# Designing a minibinder against the helical face of Avd

A phenylalanine stands out from one helix of the target, an aromatic ring beside a strip of leucines and valines edged with charged residues. The target is the diversity-generating retroelement protein Avd from a Candidatus Saccharibacteria bacterium, and our 67-residue minibinder meets it mainly through binder helices 1 and 3.

Target sequence: MATTSSAKTASDELLIHTKMVDFLAWLFPILNTFPKNQRMVMCQQISNSALDCLRLIVSARNARSPSKRSSLLFELNVELEVLRKLLSVAHTIGFLNAKRTENGMKQLLELGKMCGGWIKRYDQA

Starting binder: NSGDYTIFEVRYMLIDAIRELIKSGDKSALKKVEDAVAGVEASPDDIKLAKNLLKIYKNLIRARDAE

Folding the sequences together gives this model.
């Protein structure tokens, strides 16, 4: 009985990790194509934000209490929003085309939905 | 022993290695993260995620070296 609930939660945590790693695998080759001789600050801000999202997921899985885990997941929601806004800026300044921007937004919204589901499951437990 | 790092530590190391590569081109962590991933004890799924992160890191190094 308890193992069923615990197994479902562990599966959700693995799914979020998998999707975040897939997002990084898609994102980082694209960032590597940004102009190196112009301001590289945007590329570093995007990559740092994306890596911070992954670090928050790892930290939430490692959290020793439900309240700490919930706090980290709310922080993840905020960082996913920041990352979506950074992609929008990258598009506006011409570093990211419309199709790539739309794909990135879709993936980040999916991650946000997964994060919300993770938070909701612990609030009901 | 060769498994001195937990899976969570290995993931943090990989995140930091990728961050430093992108920031400054510093690839000096490559051997360390390769050894950490090879020696880590974790579930097959967690090892697969770490290996995928390592693959991302190595691909980024390769792309920068090709420039």
């Amino acid at each position: 009985m308890a193992t069923t609930s615990s197994a479902k939660t562990a599966s959700d945590e693995l799914l979020i990790h998998t999707k975040m790693v897939d997002f990084l695998a898609w994102l980082f080759p694209i960032l590597n194509t940004f102009p190196k001789n112009q301001r590289m600050v945007m590329c570093q801000q995007i990559s740092n934000s994306a890596l911070d999202c992954l670090r928050l997921i790892v930290s939430a899985r490692n959290a020793r209490s439900p309240s700490k885990r919930s706090s980290l997941l709310f922080e993840l929601n905020v960082e996913l929003e920041v990352l979506r806004k950074l992609l929008s800026v990258a598009h506006t300044i011409g570093f990211l085309n419309a199709k790539r921007t739309e794909n990135g937004m879709k993936q980040l919204l999916e991650l946000g939905k997964m994060c919300g589901g993770w938070i909701k499951r612990y609030d009901q437990a | 022993n060769s498994g001195d790092y937990t899976i969570f530590e290995v993931r943090y190391m990989l995140i930091d290695a990728i961050r430093e590569l992108i920031k400054s081109g510093d690839k000096s962590a490559l051997k360390k993260v390769e050894d950490a991933v090879a020696g880590v004890e974790a579930s097959p799924d967690d090892i697969k995620l770490a290996k995928n992160l390592l693959k991302i890191y190595k691909n980024l190094i390769r792309a920068r070296d090709a420039e």

Nothing here is measured in a lab: every structure and outcome is a computed prediction. Each variant is built on the best design so far and compared with it, and its mutations carry forward only where stated. Mutated residues belong to the binder, and the partners they touch belong to the target.

## Helix 1 and the polar rim

Binder Arg19 hydrogen bonds to target Asn48, rests on Leu51 and forms a salt bridge with Asp52, while binder Ala63 grazes Asn32. How would Arg19 to Asn with Ala63 to Gln change engagement with the target?

Result: Predicted engagement is far weaker. No reliable bound structure emerges, so contacts cannot show which mutation is responsible.

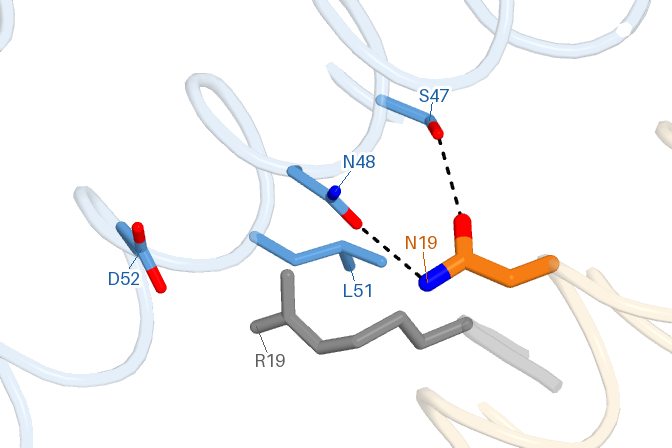
Arg19 to Asn near target Ser47, Asn48, Leu51 and Asp52, with the old side chain gray, the new one orange and target residues blue. Throughout, dashed lines are the polar contacts of just the one model drawn; the text counts only contacts that most of the models share.

Binder Tyr12 lies against target Val58 and hydrogen bonds to Ser59, and binder Ala63 just reaches Asn32. Is it true that Tyr12 to Trp with Ala63 to Arg would leave binding unaffected?

Result: No, predicted binding drops sharply. The binder's placement becomes uncertain. Both variants so far add bulk at position 63, which may need a small residue, although the large tryptophan could also be responsible.

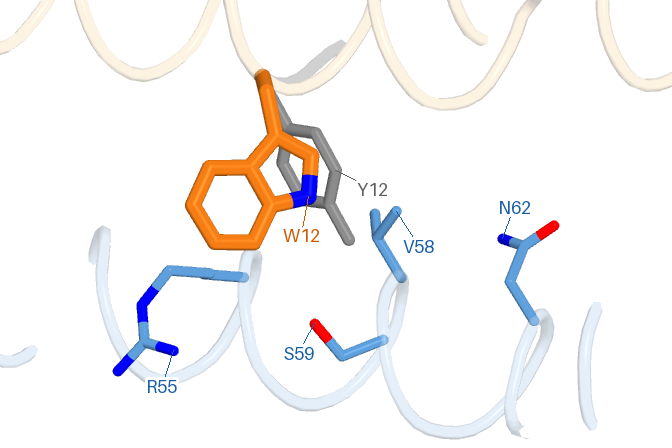
Tyr12 to Trp beside target Arg55, Val58, Ser59 and Asn62.

Binder Leu49 sits on target His17, Thr18 and Val21, while binder Arg19 spans Asn48, Leu51 and Asp52. Does Arg19 to Pro with Leu49 to Ile hurt binding?

Result: Yes, it badly hurts predicted binding. There is no dependable complex to inspect, but proline is the natural suspect because it interrupts a helix's backbone hydrogen bonds.

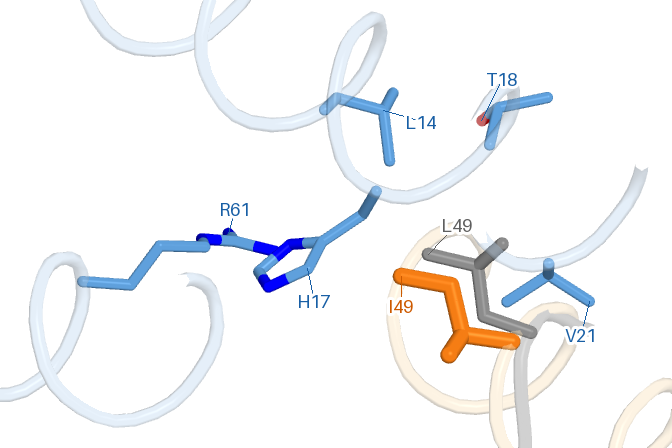
Leu49 to Ile, overlaid on the earlier pose, near target His17, Thr18 and Val21.

Binder Asn52 only brushes target Val21, whereas binder Arg19 holds Asn48, Leu51 and Asp52. Were the binder to carry Arg19 to Asn and Asn52 to Lys, how would it fare?

Result: Likely far better, and both mutations carry forward. Lys52 lays its chain on target Val21 and forms a salt bridge with Asp22, while Asn19 hardly reaches Asn48 and Leu51. The lysine plausibly drives the gain, though it is never tested alone. Arg19's contacts appear dispensable here.

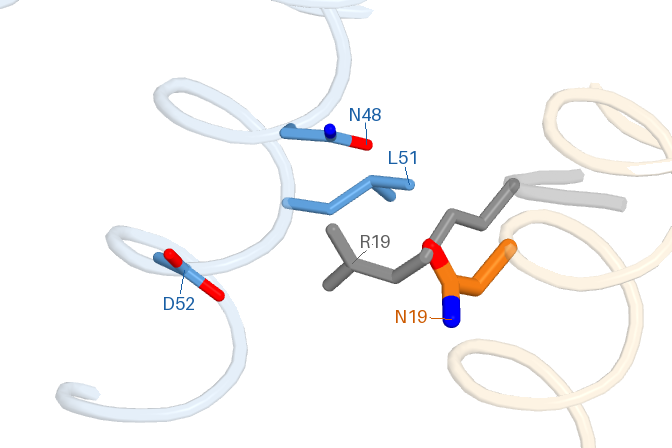
Arg19 to Asn beside target Asn48, Leu51 and Asp52.

## Helix 3 and the ends of the hydrophobic strip

Binder Leu30, on helix 2, has no consistent target contact, and binder Leu49 covers His17, Thr18 and Val21. Would you expect Leu30 to Ala with Leu49 to Ile to destabilise the complex?

Result: No, the complex is predicted to be more stable, and both mutations stay. Ile49 keeps those partners and adds target Leu14, while Ala30 remains off the interface. A closer fit at 49 or an indirect effect from helix 2 could contribute.

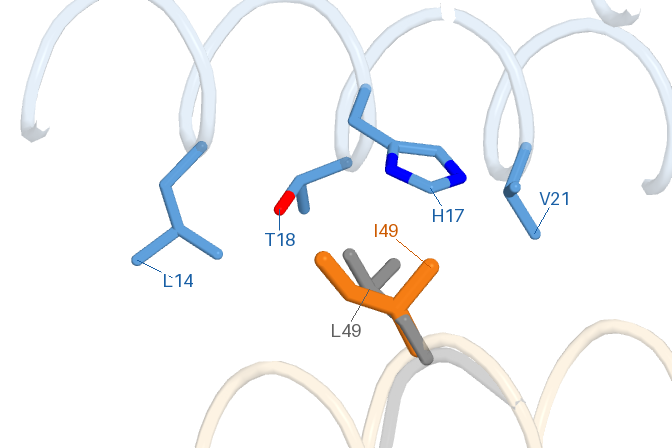
Leu49 to Ile against target Leu14, His17, Thr18 and Val21.

Binder Phe8 now touches target Asn62, and binder Leu60 leans on Phe28, the site's aromatic ring. Binder Arg11 contacts His17 and Val58 near the target's positive Arg61. How would Phe8 to Tyr, Arg11 to Ser and Leu60 to Gln change engagement?

Result: They strengthen predicted engagement, and all three are kept. Tyr8 contacts Val58 and Asn62, Ser11 retains Val58, and Gln60 stays on Phe28 while hydrogen bonding to Asn32. Binder Tyr12 and Ile15 also gain contact with target Arg55 and Leu51, respectively. Less charge repulsion and the new hydrogen bond may both help.

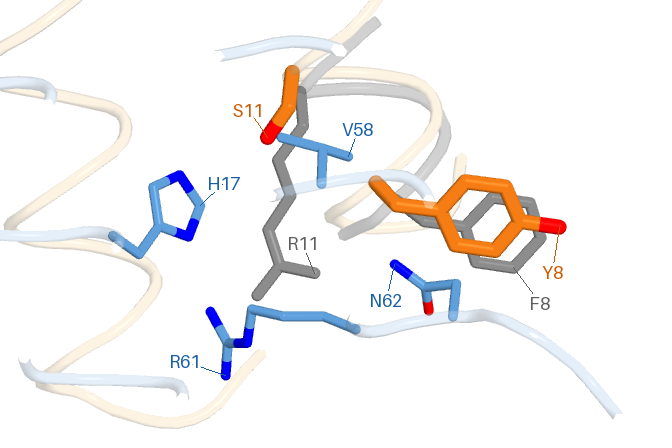
Arg11 to Ser and Phe8 to Tyr near target His17, Val58, Arg61 and Asn62.

Binder Asp46 forms a salt bridge with target Arg61, and binder Gln60 engages Phe28 and Asn32. Is it true that Asp46 to Phe with Gln60 to Ser would leave binding unaffected?

Result: No, predicted binding falls steeply. Phe46 merely grazes Val21, and Ser60 has no lasting contact. Binder Tyr8 and Ser11 trade Asn62 and Val58 for His17, and binder Ile22 leaves Phe28. Removing polar anchors at both ends of helix 3 probably loosens the whole interface.

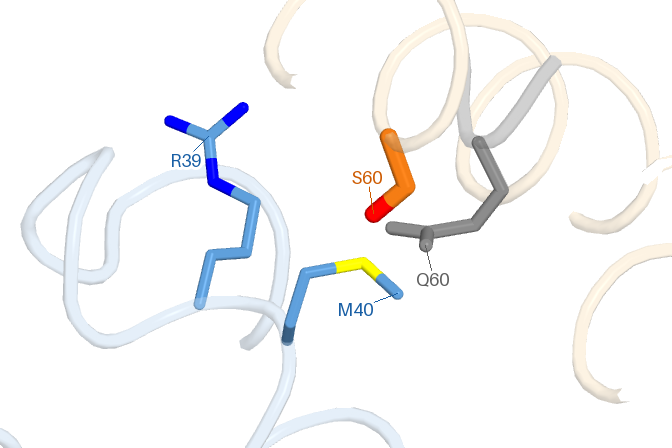
Gln60 to Ser, with the old binder overlaid on the new pose, near target Arg39 and Met40.

Binder Tyr12 contacts target Arg55, Val58 and Ser59. Binder Ile22 meets Phe28 and Ser47, with a backbone hydrogen bond to Gln44, and binder Gln60 spans Phe28 and Asn32. Do Tyr12 to Gly, Ile22 to Leu and Gln60 to Leu hurt binding?

Result: Yes, predicted binding suffers. Gly12 scarcely reaches Arg55, and each leucine keeps only Phe28. Lost packing and glycine's poor helix-forming tendency are plausible causes.

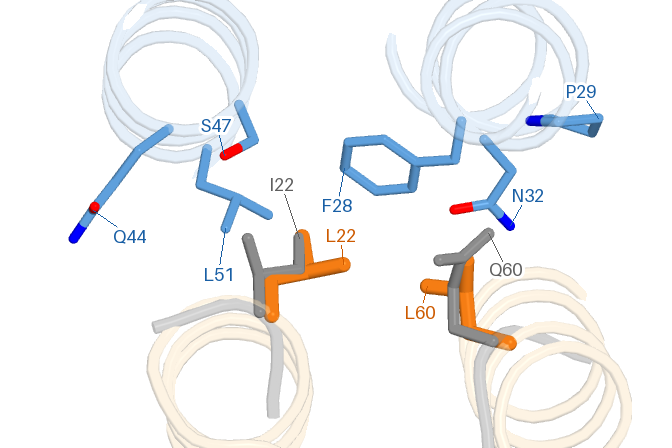
Ile22 to Leu and Gln60 to Leu around target Phe28, Asn32, Gln44 and Ser47.

Binder Ser11 touches target Val58, binder Ser43 sits in a loop without a regular partner, and binder Gln60 holds Phe28 and Asn32. With Ser11 to Phe, Ser43 to Pro and Gln60 to Leu, how would the binder fare?

Result: Likely on par with the best design so far. Phe11 adds His17, while Leu60 keeps Phe28 but loses the hydrogen bond. Binder Asn19 settles on Leu51 and binder Leu53 on Val21, so extra packing may offset that loss.

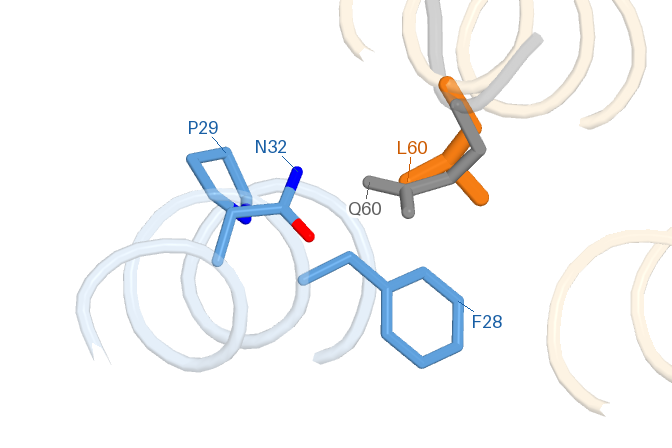
Gln60 to Leu beside target Phe28, Pro29 and Asn32.

Binder Asn1 has no stable partner, binder Lys52 engages target Val21 and Asp22, and binder Glu67 rests against Lys36. Would you expect Asn1 to Met, Lys52 to Arg and Glu67 to Asp to destabilise the complex?

Result: No, predicted stability stays about the same. Met1 remains free, and Asp67 keeps Lys36 while pairing with Arg39. Arg52 preserves the Asp22 salt bridge, though both it and binder Ile49 lose Val21. Conserving the charges probably cushions these swaps.

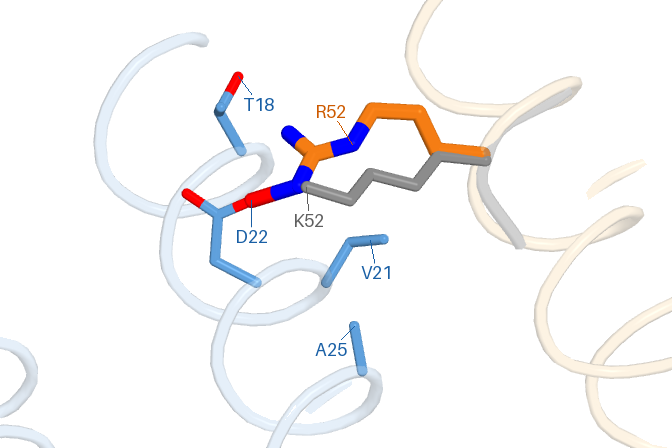
Lys52 to Arg near target Thr18, Val21, Asp22 and Ala25.

Binder Leu53 meets target Leu54, binder Ile56 nestles among Leu24, Ala25 and Phe28, and binder Gln60 contacts Phe28 and Asn32. How would Leu53 to Phe, Ile56 to Thr and Gln60 to Asp change engagement?

Result: They greatly weaken predicted engagement. The binder cannot be placed with confidence. Crowding at 53, polarity at 56 or a charge beside the target's ring could each disrupt this greasy patch.

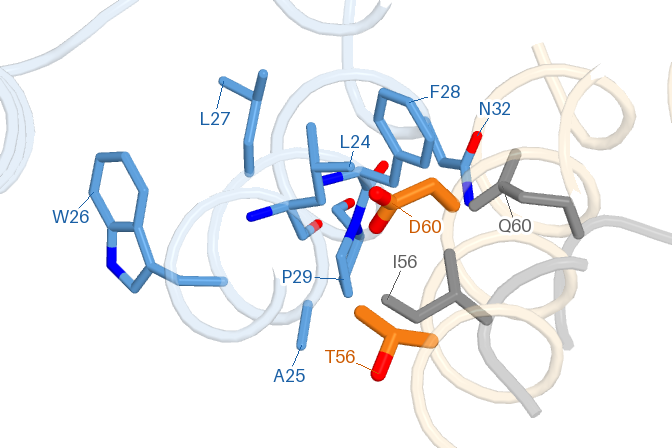
Ile56 to Thr and Gln60 to Asp, overlaid on the earlier pose, near target Leu24, Ala25, Phe28 and Asn32.

## Along the contact face of helix 1

Binder Tyr12 lies on target Arg55 and Val58 and hydrogen bonds to Ser59, while binder Ile49 now covers His17, Thr18 and Val21. Is it true that Tyr12 to Leu with Ile49 to Leu would leave binding unaffected?

Result: Yes, predicted binding is essentially unaffected. Leu12 keeps only Val58, and Leu49 retains all three partners. Covering Val58 may be enough at 12, and either isomer seems to fit at 49.

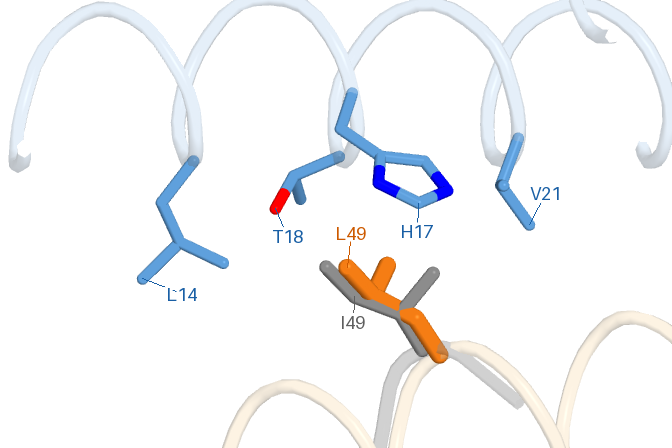
Ile49 to Leu against target Leu14, His17, Thr18 and Val21.

Binder Asn19 skims target Asn48 and Leu51, and binder Glu67 leans on Lys36. Does Asn19 to Met with Glu67 to Asp hurt binding?

Result: Yes, predicted binding suffers greatly. Met19 reaches Leu54 and Arg55, while Asp67 nearly leaves Lys36. Binder Glu20, Ile22 and Leu53 gain target Arg55, Leu51 and Val21, respectively, but binder Tyr8, Ser11 and Tyr12 lose Asn62, Val58 and Arg55. Since an earlier variant tolerates Asp67, methionine may be pulling helix 1 out of register.

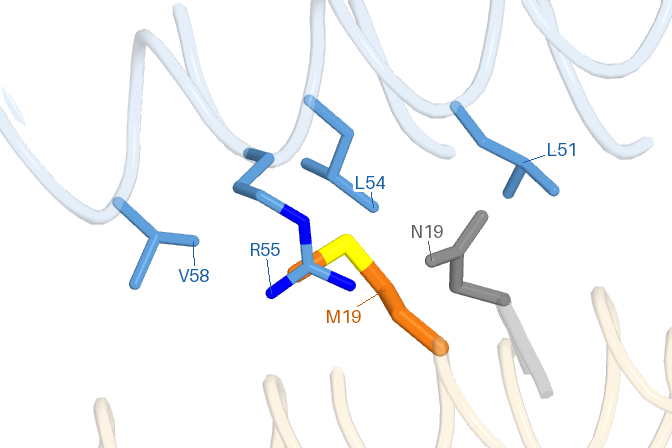
Asn19 to Met, with the old binder overlaid on the new pose, near target Leu51, Leu54, Arg55 and Val58.

Binder Tyr8 touches target Val58 and Asn62, binder Ser11 shares Val58, and binder Ile49 covers His17, Thr18 and Val21. Were the binder to carry Tyr8 to Lys, Ser11 to His and Ile49 to Leu, how would it fare?

Result: Likely level with the best design so far. Lys8 keeps Asn62, His11 adds His17, and Leu49 holds the same partners. This end of helix 1 seems to accept varied chemistry.

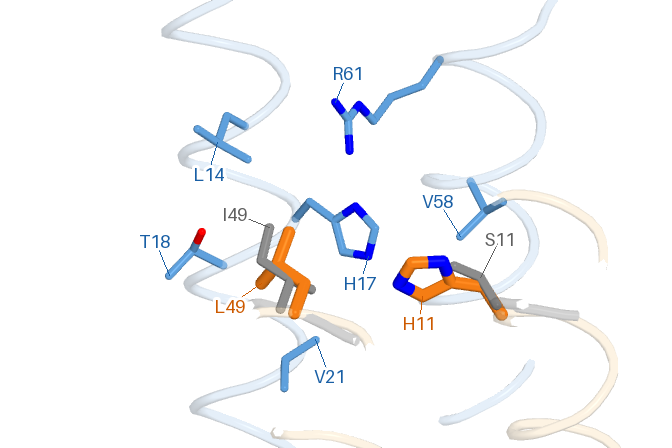
Ile49 to Leu and Ser11 to His near target His17, Thr18, Val21 and Val58.

Binder Tyr12 engages target Arg55, Val58 and Ser59, while binder Lys23 makes only glancing contact with Gln44. Would you expect Tyr12 to Leu with Lys23 to His to destabilise the complex?

Result: No, its predicted stability is much the same. Leu12 again keeps just Val58, and His23 stays at the fringe of Gln44. The tyrosine's hydrogen bond looks optional, and position 23 probably has little to lose.

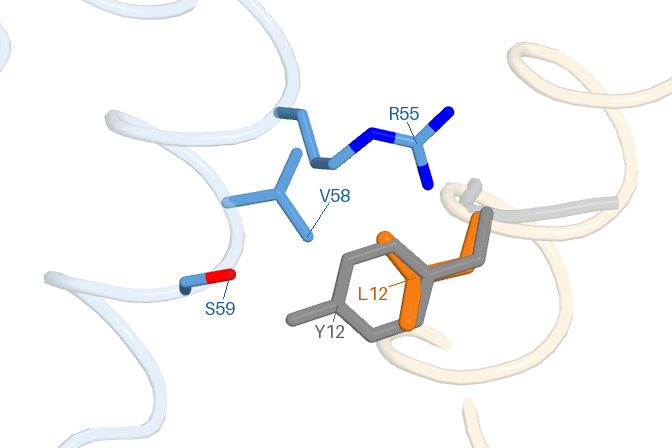
Tyr12 to Leu beside target Arg55, Val58 and Ser59.

Binder Ile18 fits against target Phe28 and Leu51, and binder Tyr8 against Val58 and Asn62. How would Tyr8 to His with Ile18 to Tyr change engagement?

Result: Predicted engagement is much weaker. No trustworthy arrangement is found. Given the tolerance at position 8, the likelier cause is a tyrosine too large for the space at 18.

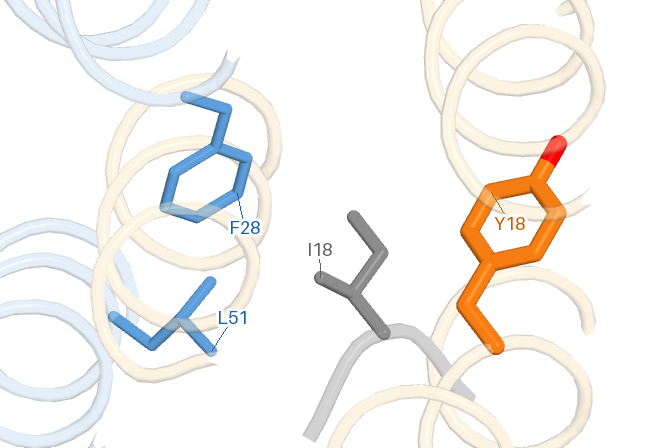
Ile18 to Tyr, overlaid on the earlier pose, near target Phe28 and Leu51.

Binder Tyr8 and Ser11 both rest on target Val58, and the tyrosine also meets Asn62. Is it true that Tyr8 to Ser with Ser11 to Tyr would leave binding unaffected?

Result: Yes, predicted binding hardly changes. Ser8 hydrogen bonds to Asn62, and Tyr11 lies against His17 and Val58. Moving the ring one helical turn keeps Val58 covered, which may be all this edge needs.

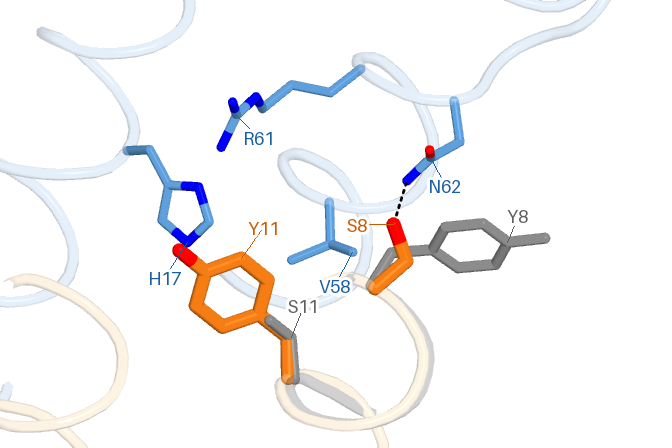
Tyr8 to Ser and Ser11 to Tyr near target His17, Val58, Arg61 and Asn62.

Binder Ile15 sits among target Leu51, Leu54 and Arg55, and binder Ile22 contacts Phe28, Ser47 and Gln44. Does Ile15 to Glu with Ile22 to Ser hurt binding?

Result: Yes, it severely hurts predicted binding. Glu15 forms a salt bridge with Arg55 but leaves Leu54, and Ser22 only brushes Gln44 and Ser47. The binder shifts, and its Tyr8, Ser11 and Asp46 lose target Asn62, Val58 and Arg61, respectively. A new charge pair apparently cannot replace the lost hydrophobic packing.

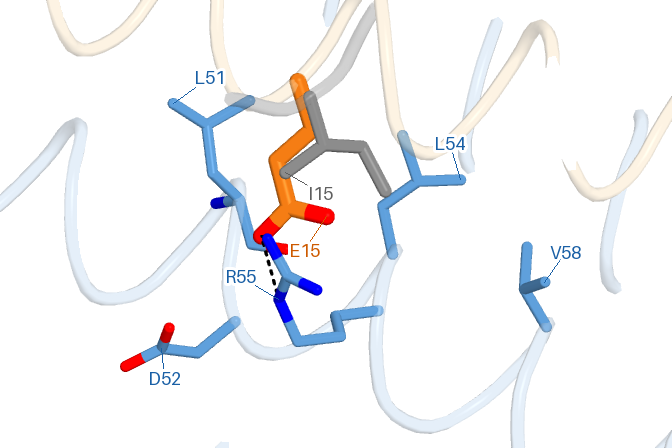
Ile15 to Glu near target Leu51, Leu54 and Arg55.

Binder Tyr8 contacts target Val58 and Asn62, and binder Asp45, early in helix 3, rests on Leu14. Were the binder to carry Tyr8 to Phe and Asp45 to Ala, how would it fare?

Result: Likely on par with the best design so far. Phe8 keeps both partners and adds Arg61, while Ala45 still meets Leu14. Neither the hydroxyl at 8 nor the charge at 45 seems essential.

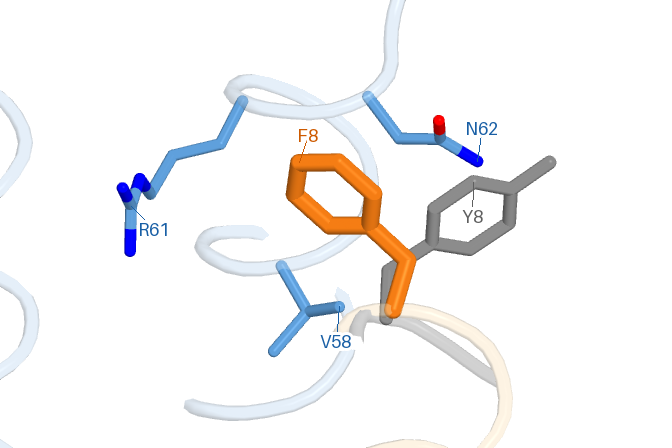
Tyr8 to Phe beside target Val58, Arg61 and Asn62.

## The whole interface

The best design overall carries Phe8 to Tyr, Arg11 to Ser, Arg19 to Asn, Leu30 to Ala, Leu49 to Ile, Asn52 to Lys and Leu60 to Gln. It is predicted to fare far better than the starting binder, and its interface is modelled with confidence.

Final binder: NSGDYTIYEVSYMLIDAINELIKSGDKSAAKKVEDAVAGVEASPDDIKIAKKLLKIYKNQIRARDAE

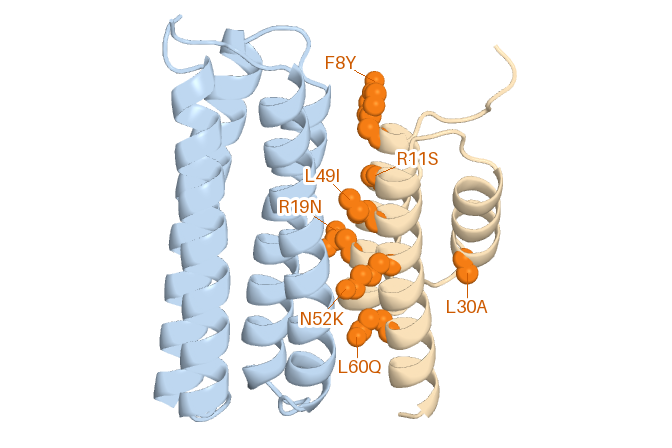
The final complex, with the target pale blue, the binder pale orange and side chains that differ from the start as orange spheres.

The predictions favor medium-sized aliphatic side chains at the centre: binder Ile15, Ile18, Ile22, Leu53 and Ile56 over target Phe28, Leu51 and Leu54, with isoleucine or leucine at binder position 49 over Val21. Variants that put aromatic or polar residues in this core fare far worse, though each carries several mutations.

Around the core, they favor matched polar partners: binder Lys52 or Arg52 for target Asp22, binder Asp46 for Arg61, and binder Gln60 for Asn32, although leucine can serve at 60 in one combination. Binder Asp16 pairs with target Arg55 but is never varied. Binder position 12 suits tyrosine or leucine, while 8 and 11 accept a wide range.

The predictions argue against proline or methionine at binder position 19, glycine at 12, serine or aspartate at 60, long side chains at 63, and perhaps an arginine facing target Arg61. Each caution is inferred from mutations made together.